Interviewer: The target is a flavodoxin domain-containing protein from Erysipelotrichales.

Target sequence: MNKTLILYKSKYGSAAKYAAWLNEALQGDIKSLDAFDYNFNDYDQIVLIGGIYAGGIAGIKKLKKHMSALTAKKLVVLAVGASPYDKAAVSKLKAQNLQEMSGIPLFYARGAYDEQKMKLIDRTLCKALRKSLTKKDPAEFEPWMKALAEADDGSYDWSDSSQLAPLIEYLKVSMQ

Starting minibinder: GEDEIERVFTEKDPEKKQKLLEKQLKKYVKDGQMIKFFKEVGMPPDIDPDDPNYEEKKLKRVLEKLKKLKEEQ

A model of the two together, with the target as the first chain:
Amino acid sequence: MNKTLILYKSKYGSAAKYAAWLNEALQGDIKSLDAFDYNFNDYDQIVLIGGIYAGGIAGIKKLKKHMSALTAKKLVVLAVGASPYDKAAVSKLKAQNLQEMSGIPLFYARGAYDEQKMKLIDRTLCKALRKSLTKKDPAEFEPWMKALAEADDGSYDWSDSSQLAPLIEYLKVSMQ
Amino acid sequence: GEDEIERVFTEKDPEKKQKLLEKQLKKYVKDGQMIKFFKEVGMPPDIDPDDPNYEEKKLKRVLEKLKKLKEEQ
């Protein structure tokens, strides 16, 4: 068998969009992690596409609970976040989330920011933080601060299927 | 009298709750300390957004930090 399963965690976010784009190239199966039965028998490669929450990649903890079923499978992770790509930030994210799974590659794609879809408290905090950042030297901004400072209370979508090219190349080599 | 920070928790009207919280953030979180504040209360969220008690849990954490900052002033 030489089939890919794409699992995404995010019902209405950029993770589902990247899953659909990725599958145009791979012609495998897409399933929401929340609806998945954790039967990997039909698949050789597993791709988790997860949104970033507080330094965590959505879905990683659930997959770790099933590592015995995954040892014979190729597992790859795509993290989706609102910040521009930054090599050091992605390396830190990998160390924080994949420490026990050091052989698993991590890819990154930039997603979206929609303040109006946030929960009330978080929307309030983000608005206050953005205002504070306008008074700070932009040269000192981390990537996520730059993204927040550039946004307003609208909706921004930086998703682009071209960001999947390194992941697609990796997966097609692995399928051979 | 009634504590302004505690009024944020008890307010039922979402728009009034938001404005009260904004007021407390401006009053107790200096601009130079805003990034540290958000990292301590967990931004982006450290509580699952799909948790049915998300707003209450998050608000309690935010208000506890604000109370500490008020006491330091």
């Amino acid at each position: 068998m030489n089939k890919t399963l794409i699992l995404y965690k995010s019902k209405y976010g950029s993770a589902a969009k990247y899953a659909a784009w990725l599958n145009e190239a791979l012609q495998g199966d897409i399933k929401s992690l929340d609806a998945f039965d954790y039967n990997f028998n039909d698949y050789d490669q597993i791709v988790l596409i997860g949104g970033i929450y507080a330094g965590g990649i959505a879905g990683i903890k659930k997959l770790k609970k099933h590592m015995s079923a995954l040892t014979a499978k190729k597992l790859v992770v795509l993290a989706v976040g609102a910040s521009p790509y930054d090599k050091a930030a992605v390396s830190k994210l990998k160390a924080q989330n994949l420490q026990e799974m050091s052989g698993i590659p991590l890819f990154y794609a930039r997603g979206a920011y929609d303040e109006q879809k946030m929960k009330l408290i978080d929307r309030t905090l983000c608005k206050a933080l953005r205002k504070s950042l306008t008074k700070k030297d932009p040269a000192e901004f981390e990537p996520w601060m730059k993204a927040l400072a550039e946004a307003d209370d609208g909706s921004y979508d930086w998703s682009d299927s071209s960001q999947l090219a390194p992941l697609i190349e990796y997966l097609k080599v692995s399928m051979q | 009298g009634e504590d302004e920070i505690e009024r944020v928790f008890t307010e039922k009207d979402p728009e009034k709750k938001q404005k009260l919280l904004e007021k407390q953030l401006k009053k107790y979180v200096k601009d130079g300390q805003m990034i540290k504040f958000f990292k301590e209360v967990g931004m982006p969220p450290d509580i699952d957004p799909d948790d049915p008690n998300y707003e209450e849990k998050k608000l309690k954490r935010v208000l506890e930090k604000l109370k500490k900052l008020k006491e330091e002033q």

All structures and binding outcomes here are computed, not measured.

The first round changes binder Tyr54 to Asp. What happens?

Designer: Tyr54, in helix 4, touches target Lys119 and hydrogen-bonds to target Asp122. Predicted affinity is essentially unchanged, so Tyr stays. Asp trades those contacts for a salt bridge to target Lys11, perhaps an even exchange.

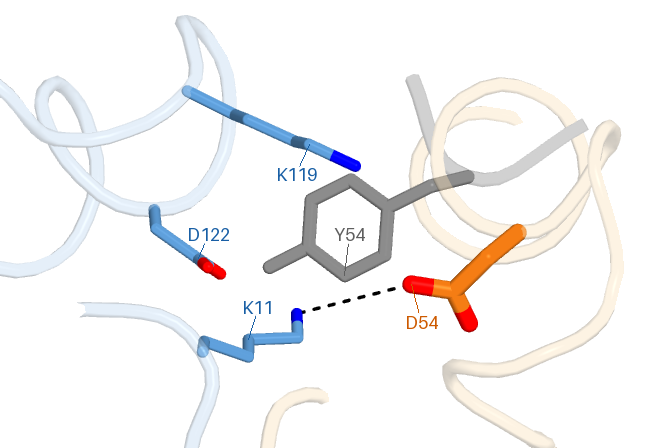
Binder Tyr54 to Asp, with the old side chain gray, the new one orange, and target Lys11, Lys119 and Asp122 blue. Dashes in these pictures mark polar contacts in a single prediction; the text follows the consensus of the predictions, so the two can differ.

Interviewer: What about binder Glu22 to Phe, in helix 2?

Designer: Glu22 only grazes target Thr124. The calculation has no real preference, and Glu remains. The ring lies against target Thr124, Lys127 and Ala128, but the extra contact brings no evident benefit.

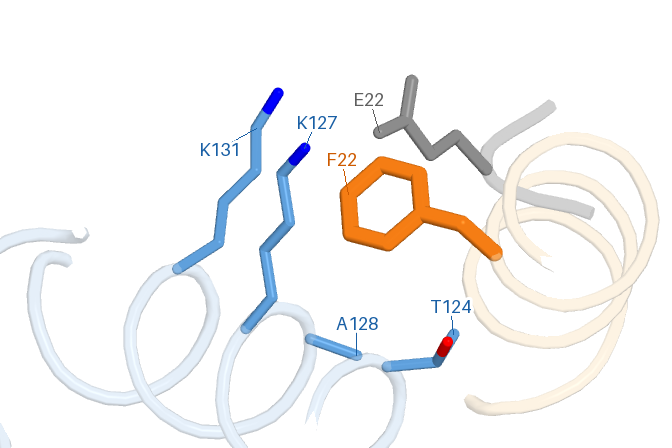
Binder Glu22 to Phe, with target Thr124, Lys127, Ala128 and Lys131.

Interviewer: And binder Gly42 to Met, in helix 3?

Designer: Gly42 has no lasting contact with the target. The edit is predicted to strengthen binding and enters the working design. Met reaches target Asp122 and Leu125, while binder Phe38 and Lys39 gain contact with target Trp144. It probably fills empty space, and may also steady the helix better than flexible glycine.

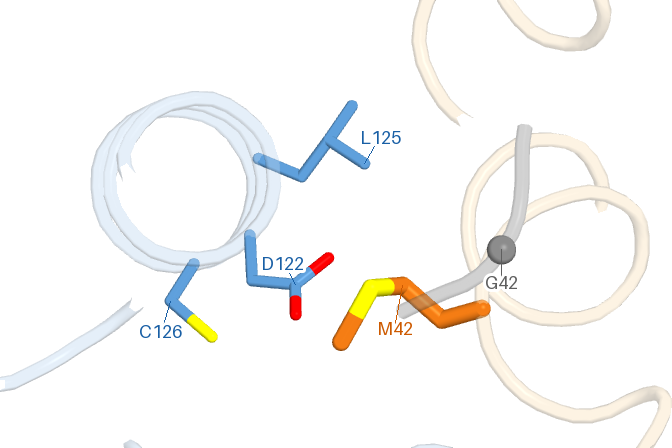
Binder Gly42 to Met, with target Asp122, Leu125 and Cys126.

Interviewer: How do binder Met42 to Val and Pro49 to Tyr fare together?

Designer: Met42 rests on target Asp122 and Leu125, and Pro49, in a loop, on target Tyr53. Predicted affinity decreases sharply, so neither edit is kept. Val hardly reaches target Ala54 and Leu125, while Tyr hydrogen-bonds to the backbone of target Tyr53 and Ala54. Shortening position 42 may reopen a gap, but either edit could be responsible.

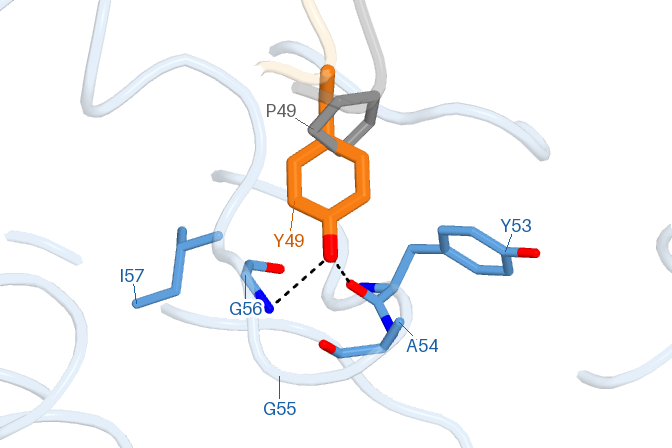
Binder Pro49 to Tyr, with target Tyr53, Ala54 and Gly56.

Interviewer: The next round pairs binder Tyr54 to Phe with Leu59 to Asn, both in helix 4.

Designer: Tyr54 contacts target Lys119 and Asp122, and Leu59 leans on target Ile121. The pair is predicted to bind more tightly, and both join the working design. Phe, lacking the hydroxyl that bonded to Asp122, now meets target Lys11, while Asn just brushes Ile121. Binder Lys17 and Ile35 pick up target Ile121 and Leu129, respectively. The interface may be resettling, but neither edit can be credited alone.

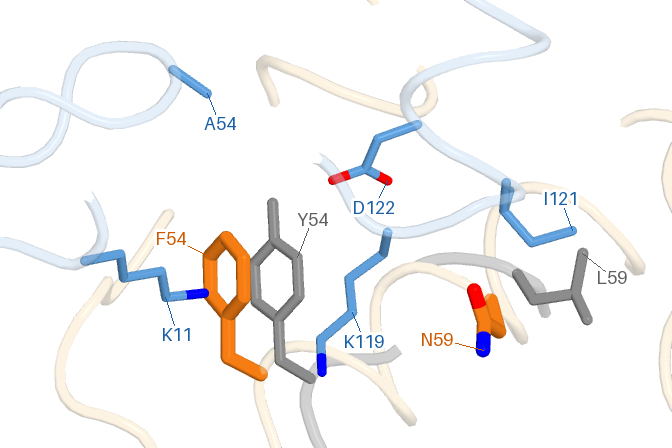
Binder Tyr54 to Phe and Leu59 to Asn, with target Lys11, Lys119, Ile121 and Asp122.

Interviewer: What does binder Glu55 to Asp do?

Designer: Glu55, also in helix 4, forms a salt bridge with target Lys11 and touches target Lys119, close to the like charge of target Asp122. The calculation strongly disfavors the edit, so Glu stays. Asp loses the bridge and scarcely meets Lys119. With the charge unchanged, its shorter reach is the likely problem.

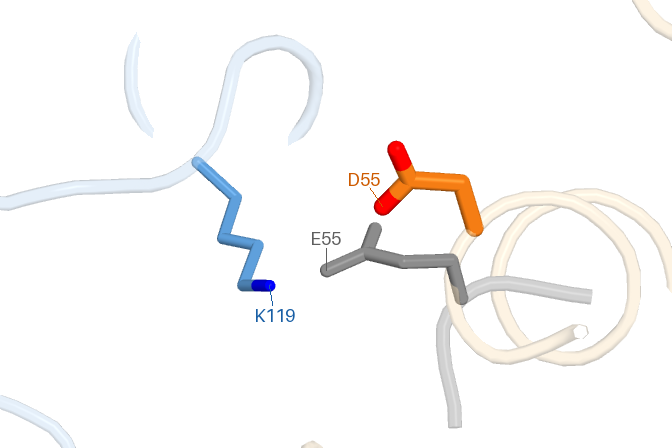
Binder Glu55 to Asp near target Lys119, with the old binder overlaid on the new pose.

Interviewer: And binder Lys58 to Arg, a turn along that helix?

Designer: Lys58 lies against target Asp122 in a salt bridge. The Arg version is predicted to bind more weakly and is dropped. It keeps the bridge and touches target Ile121, so the local contacts don't explain the decline. Losses elsewhere, including binder Ile35 against target Leu129, may contribute.

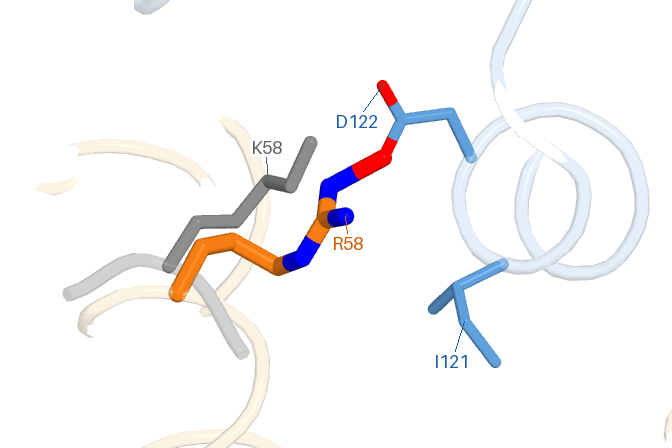
Binder Lys58 to Arg, with target Ile121 and Asp122.

Interviewer: What about binder Phe38 to Val, in helix 3?

Designer: Phe38 nestles among target Leu125, Cys126, Leu129 and Trp144. By the model, the variant is much less likely to bind, so Phe stays. Val retains only the two leucines, which suggests that it is too small to span this hydrophobic patch.

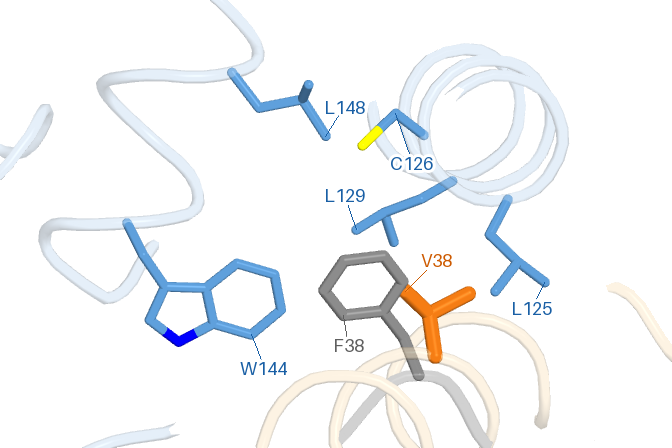
Binder Phe38 to Val, with target Leu125, Cys126, Leu129, Trp144 and Leu148.

Interviewer: How does Ile47 to Tyr fare in the binder's loop?

Designer: Ile47 sits against target Ala54 and Gly55. Predicted affinity decreases, and Ile is retained. Tyr contacts target Tyr53 and Ala54 but leaves Gly55. The bulkier ring may fit less well against these small loop residues.

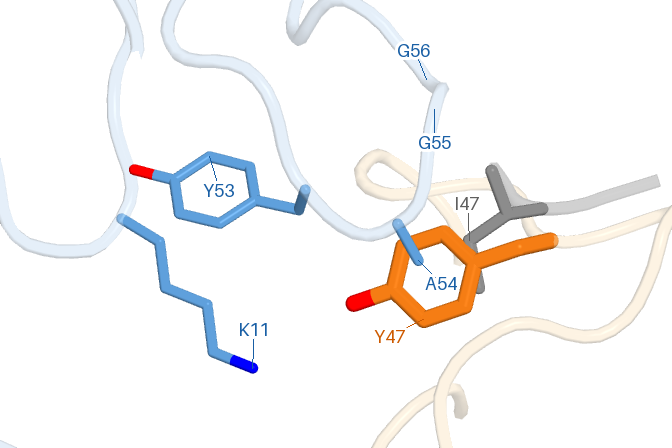
Binder Ile47 to Tyr, with target Tyr53, Ala54 and Gly55.

Interviewer: And next door, binder Asp48 to Gln?

Designer: Asp48 touches target Lys61. The edit is predicted to weaken binding and is set aside. Gln keeps that contact and adds a hydrogen bond to Lys61, but binder Asp50 loses target Lys62. The longer side chain may disturb the loop, though the contacts give no clear answer.

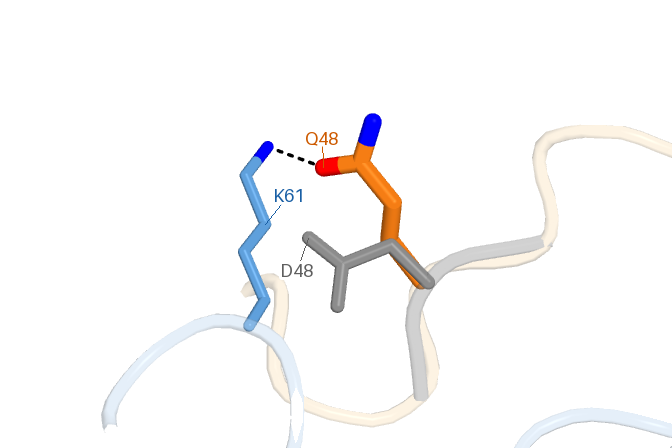
Binder Asp48 to Gln, with target Lys61.

Interviewer: What if binder Phe38 to Val comes with Lys39 to Asn?

Designer: Phe38 occupies its hydrophobic patch, while Lys39 lies on target Trp144 and forms a salt bridge with target Glu142. The pair is heavily disfavored by the calculation, and neither is kept. Val again holds only the leucines, and Asn loses the bridge and most contact with Trp144. Val alone already carries a large penalty, so the role of Asn is uncertain.

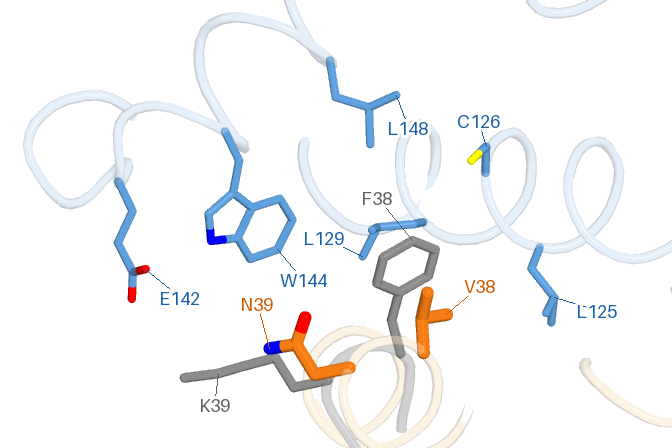
Binder Phe38 to Val and Lys39 to Asn, with target Leu125, Leu129, Glu142 and Trp144.

Interviewer: What happens with binder Asp48 to Ser?

Designer: Asp48 still rests against target Lys61. Predicted binding stays about level, so the working design keeps Asp. Ser only skims Lys61, but binder Asp50 now touches that lysine and hydrogen-bonds to its backbone, possibly compensating. Lost charge alone is therefore unlikely to explain the Gln result.

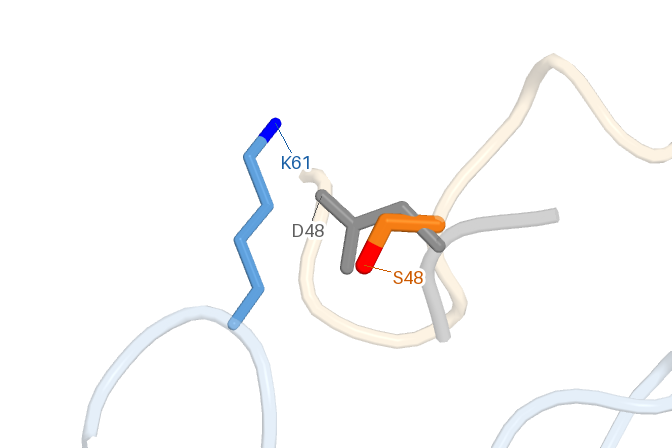
Binder Asp48 to Ser, with target Lys61.

Interviewer: And binder Met42 to Leu?

Designer: Met42 spans target Asp122 and Leu125. The model rates the variant less likely to bind, so Met remains. Leu keeps Leu125 but misses Asp122. Methionine's long, unbranched chain probably provides a reach that Gly, Val and Leu lack.

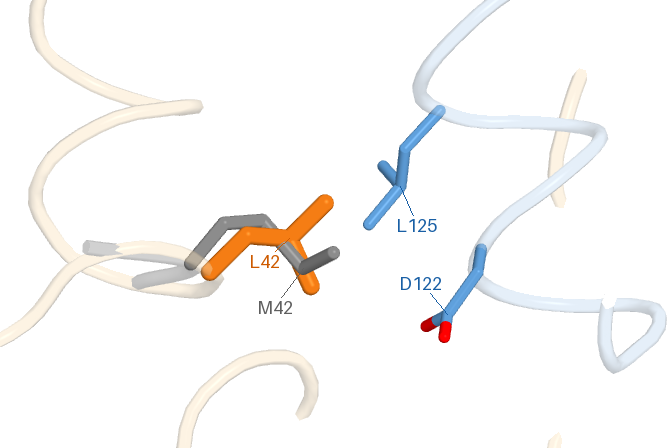
Binder Met42 to Leu, with target Asp122 and Leu125.

Interviewer: How about binder Pro44 to Lys, in the loop after helix 3?

Designer: Pro44 makes no consistent target contact. Predicted affinity increases, and Lys joins the working design. It merely grazes target Ala54, but binder Pro45 now meets target Gly55 and Gln96. Binder Phe54 also gains contact with Ala54 as binder Met43 and Ile47 lose it. The benefit may be indirect, with the loop settling differently once a rigid proline is gone.

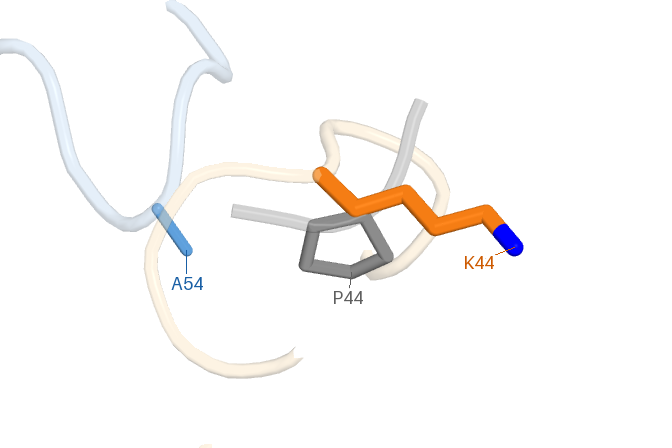
Binder Pro44 to Lys, with target Ala54.

Interviewer: What does binder Asn59 to His do?

Designer: In the working design, Asn59 contacts target Ile121. Predicted affinity hardly moves, so Asn stays. His keeps that contact, adds target Lys119 and hydrogen-bonds to target Asp122. The contacts don't explain why no gain follows.

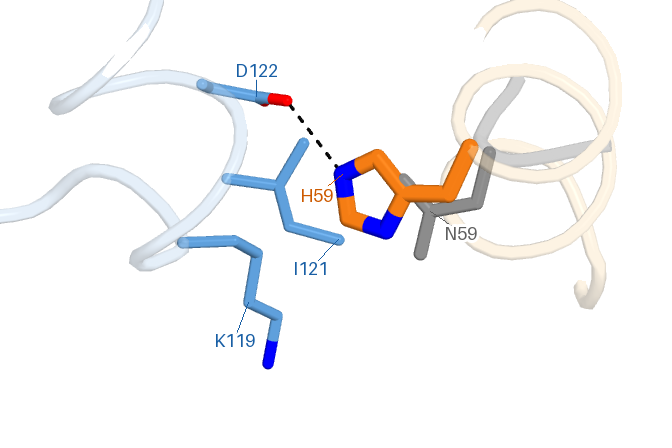
Binder Asn59 to His, with target Lys119, Ile121 and Asp122.

Interviewer: Where does that leave the design?

Designer: The best overall carries Gly42 to Met, Pro44 to Lys, Tyr54 to Phe and Leu59 to Asn. It is predicted to bind much more tightly than the start, and its interface is modelled with confidence.

Final sequence: GEDEIERVFTEKDPEKKQKLLEKQLKKYVKDGQMIKFFKEVMMKPDIDPDDPNFEEKKNKRVLEKLKKLKEEQ

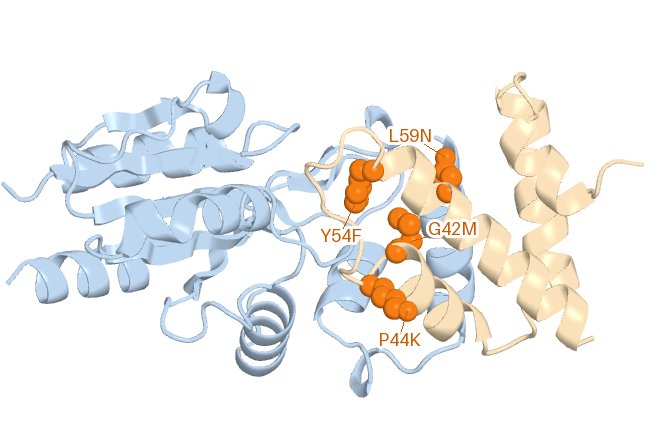
The final complex, with the target pale blue, the binder pale orange and the side chains changed from the start as orange spheres.

Interviewer: So what does this target want from a binder?

Designer: The predictions favor a hydrophobic core on binder helix 3. That means a large ring at position 38 against target Leu125, Cys126, Leu129 and Trp144, and a long, flexible Met at 42. Binder Leu21, Leu25, Met34 and Ile35 extend the nonpolar contact, though no round tests them.

On binder helix 4, they favor Glu over Asp at 55 and Lys over Arg at 58, opposite target Asp122, so length and shape seem to matter even when charge is preserved. Phe54 and Asn59 are supported as a pair. In the binder's loop, they prefer Lys to Pro at 44, Ile to Tyr at 47, and a short Asp or Ser to Gln at 48.

They argue against shrinking binder positions 38, 42 or 55, and against assuming that an extra contact or hydrogen bond will raise predicted affinity.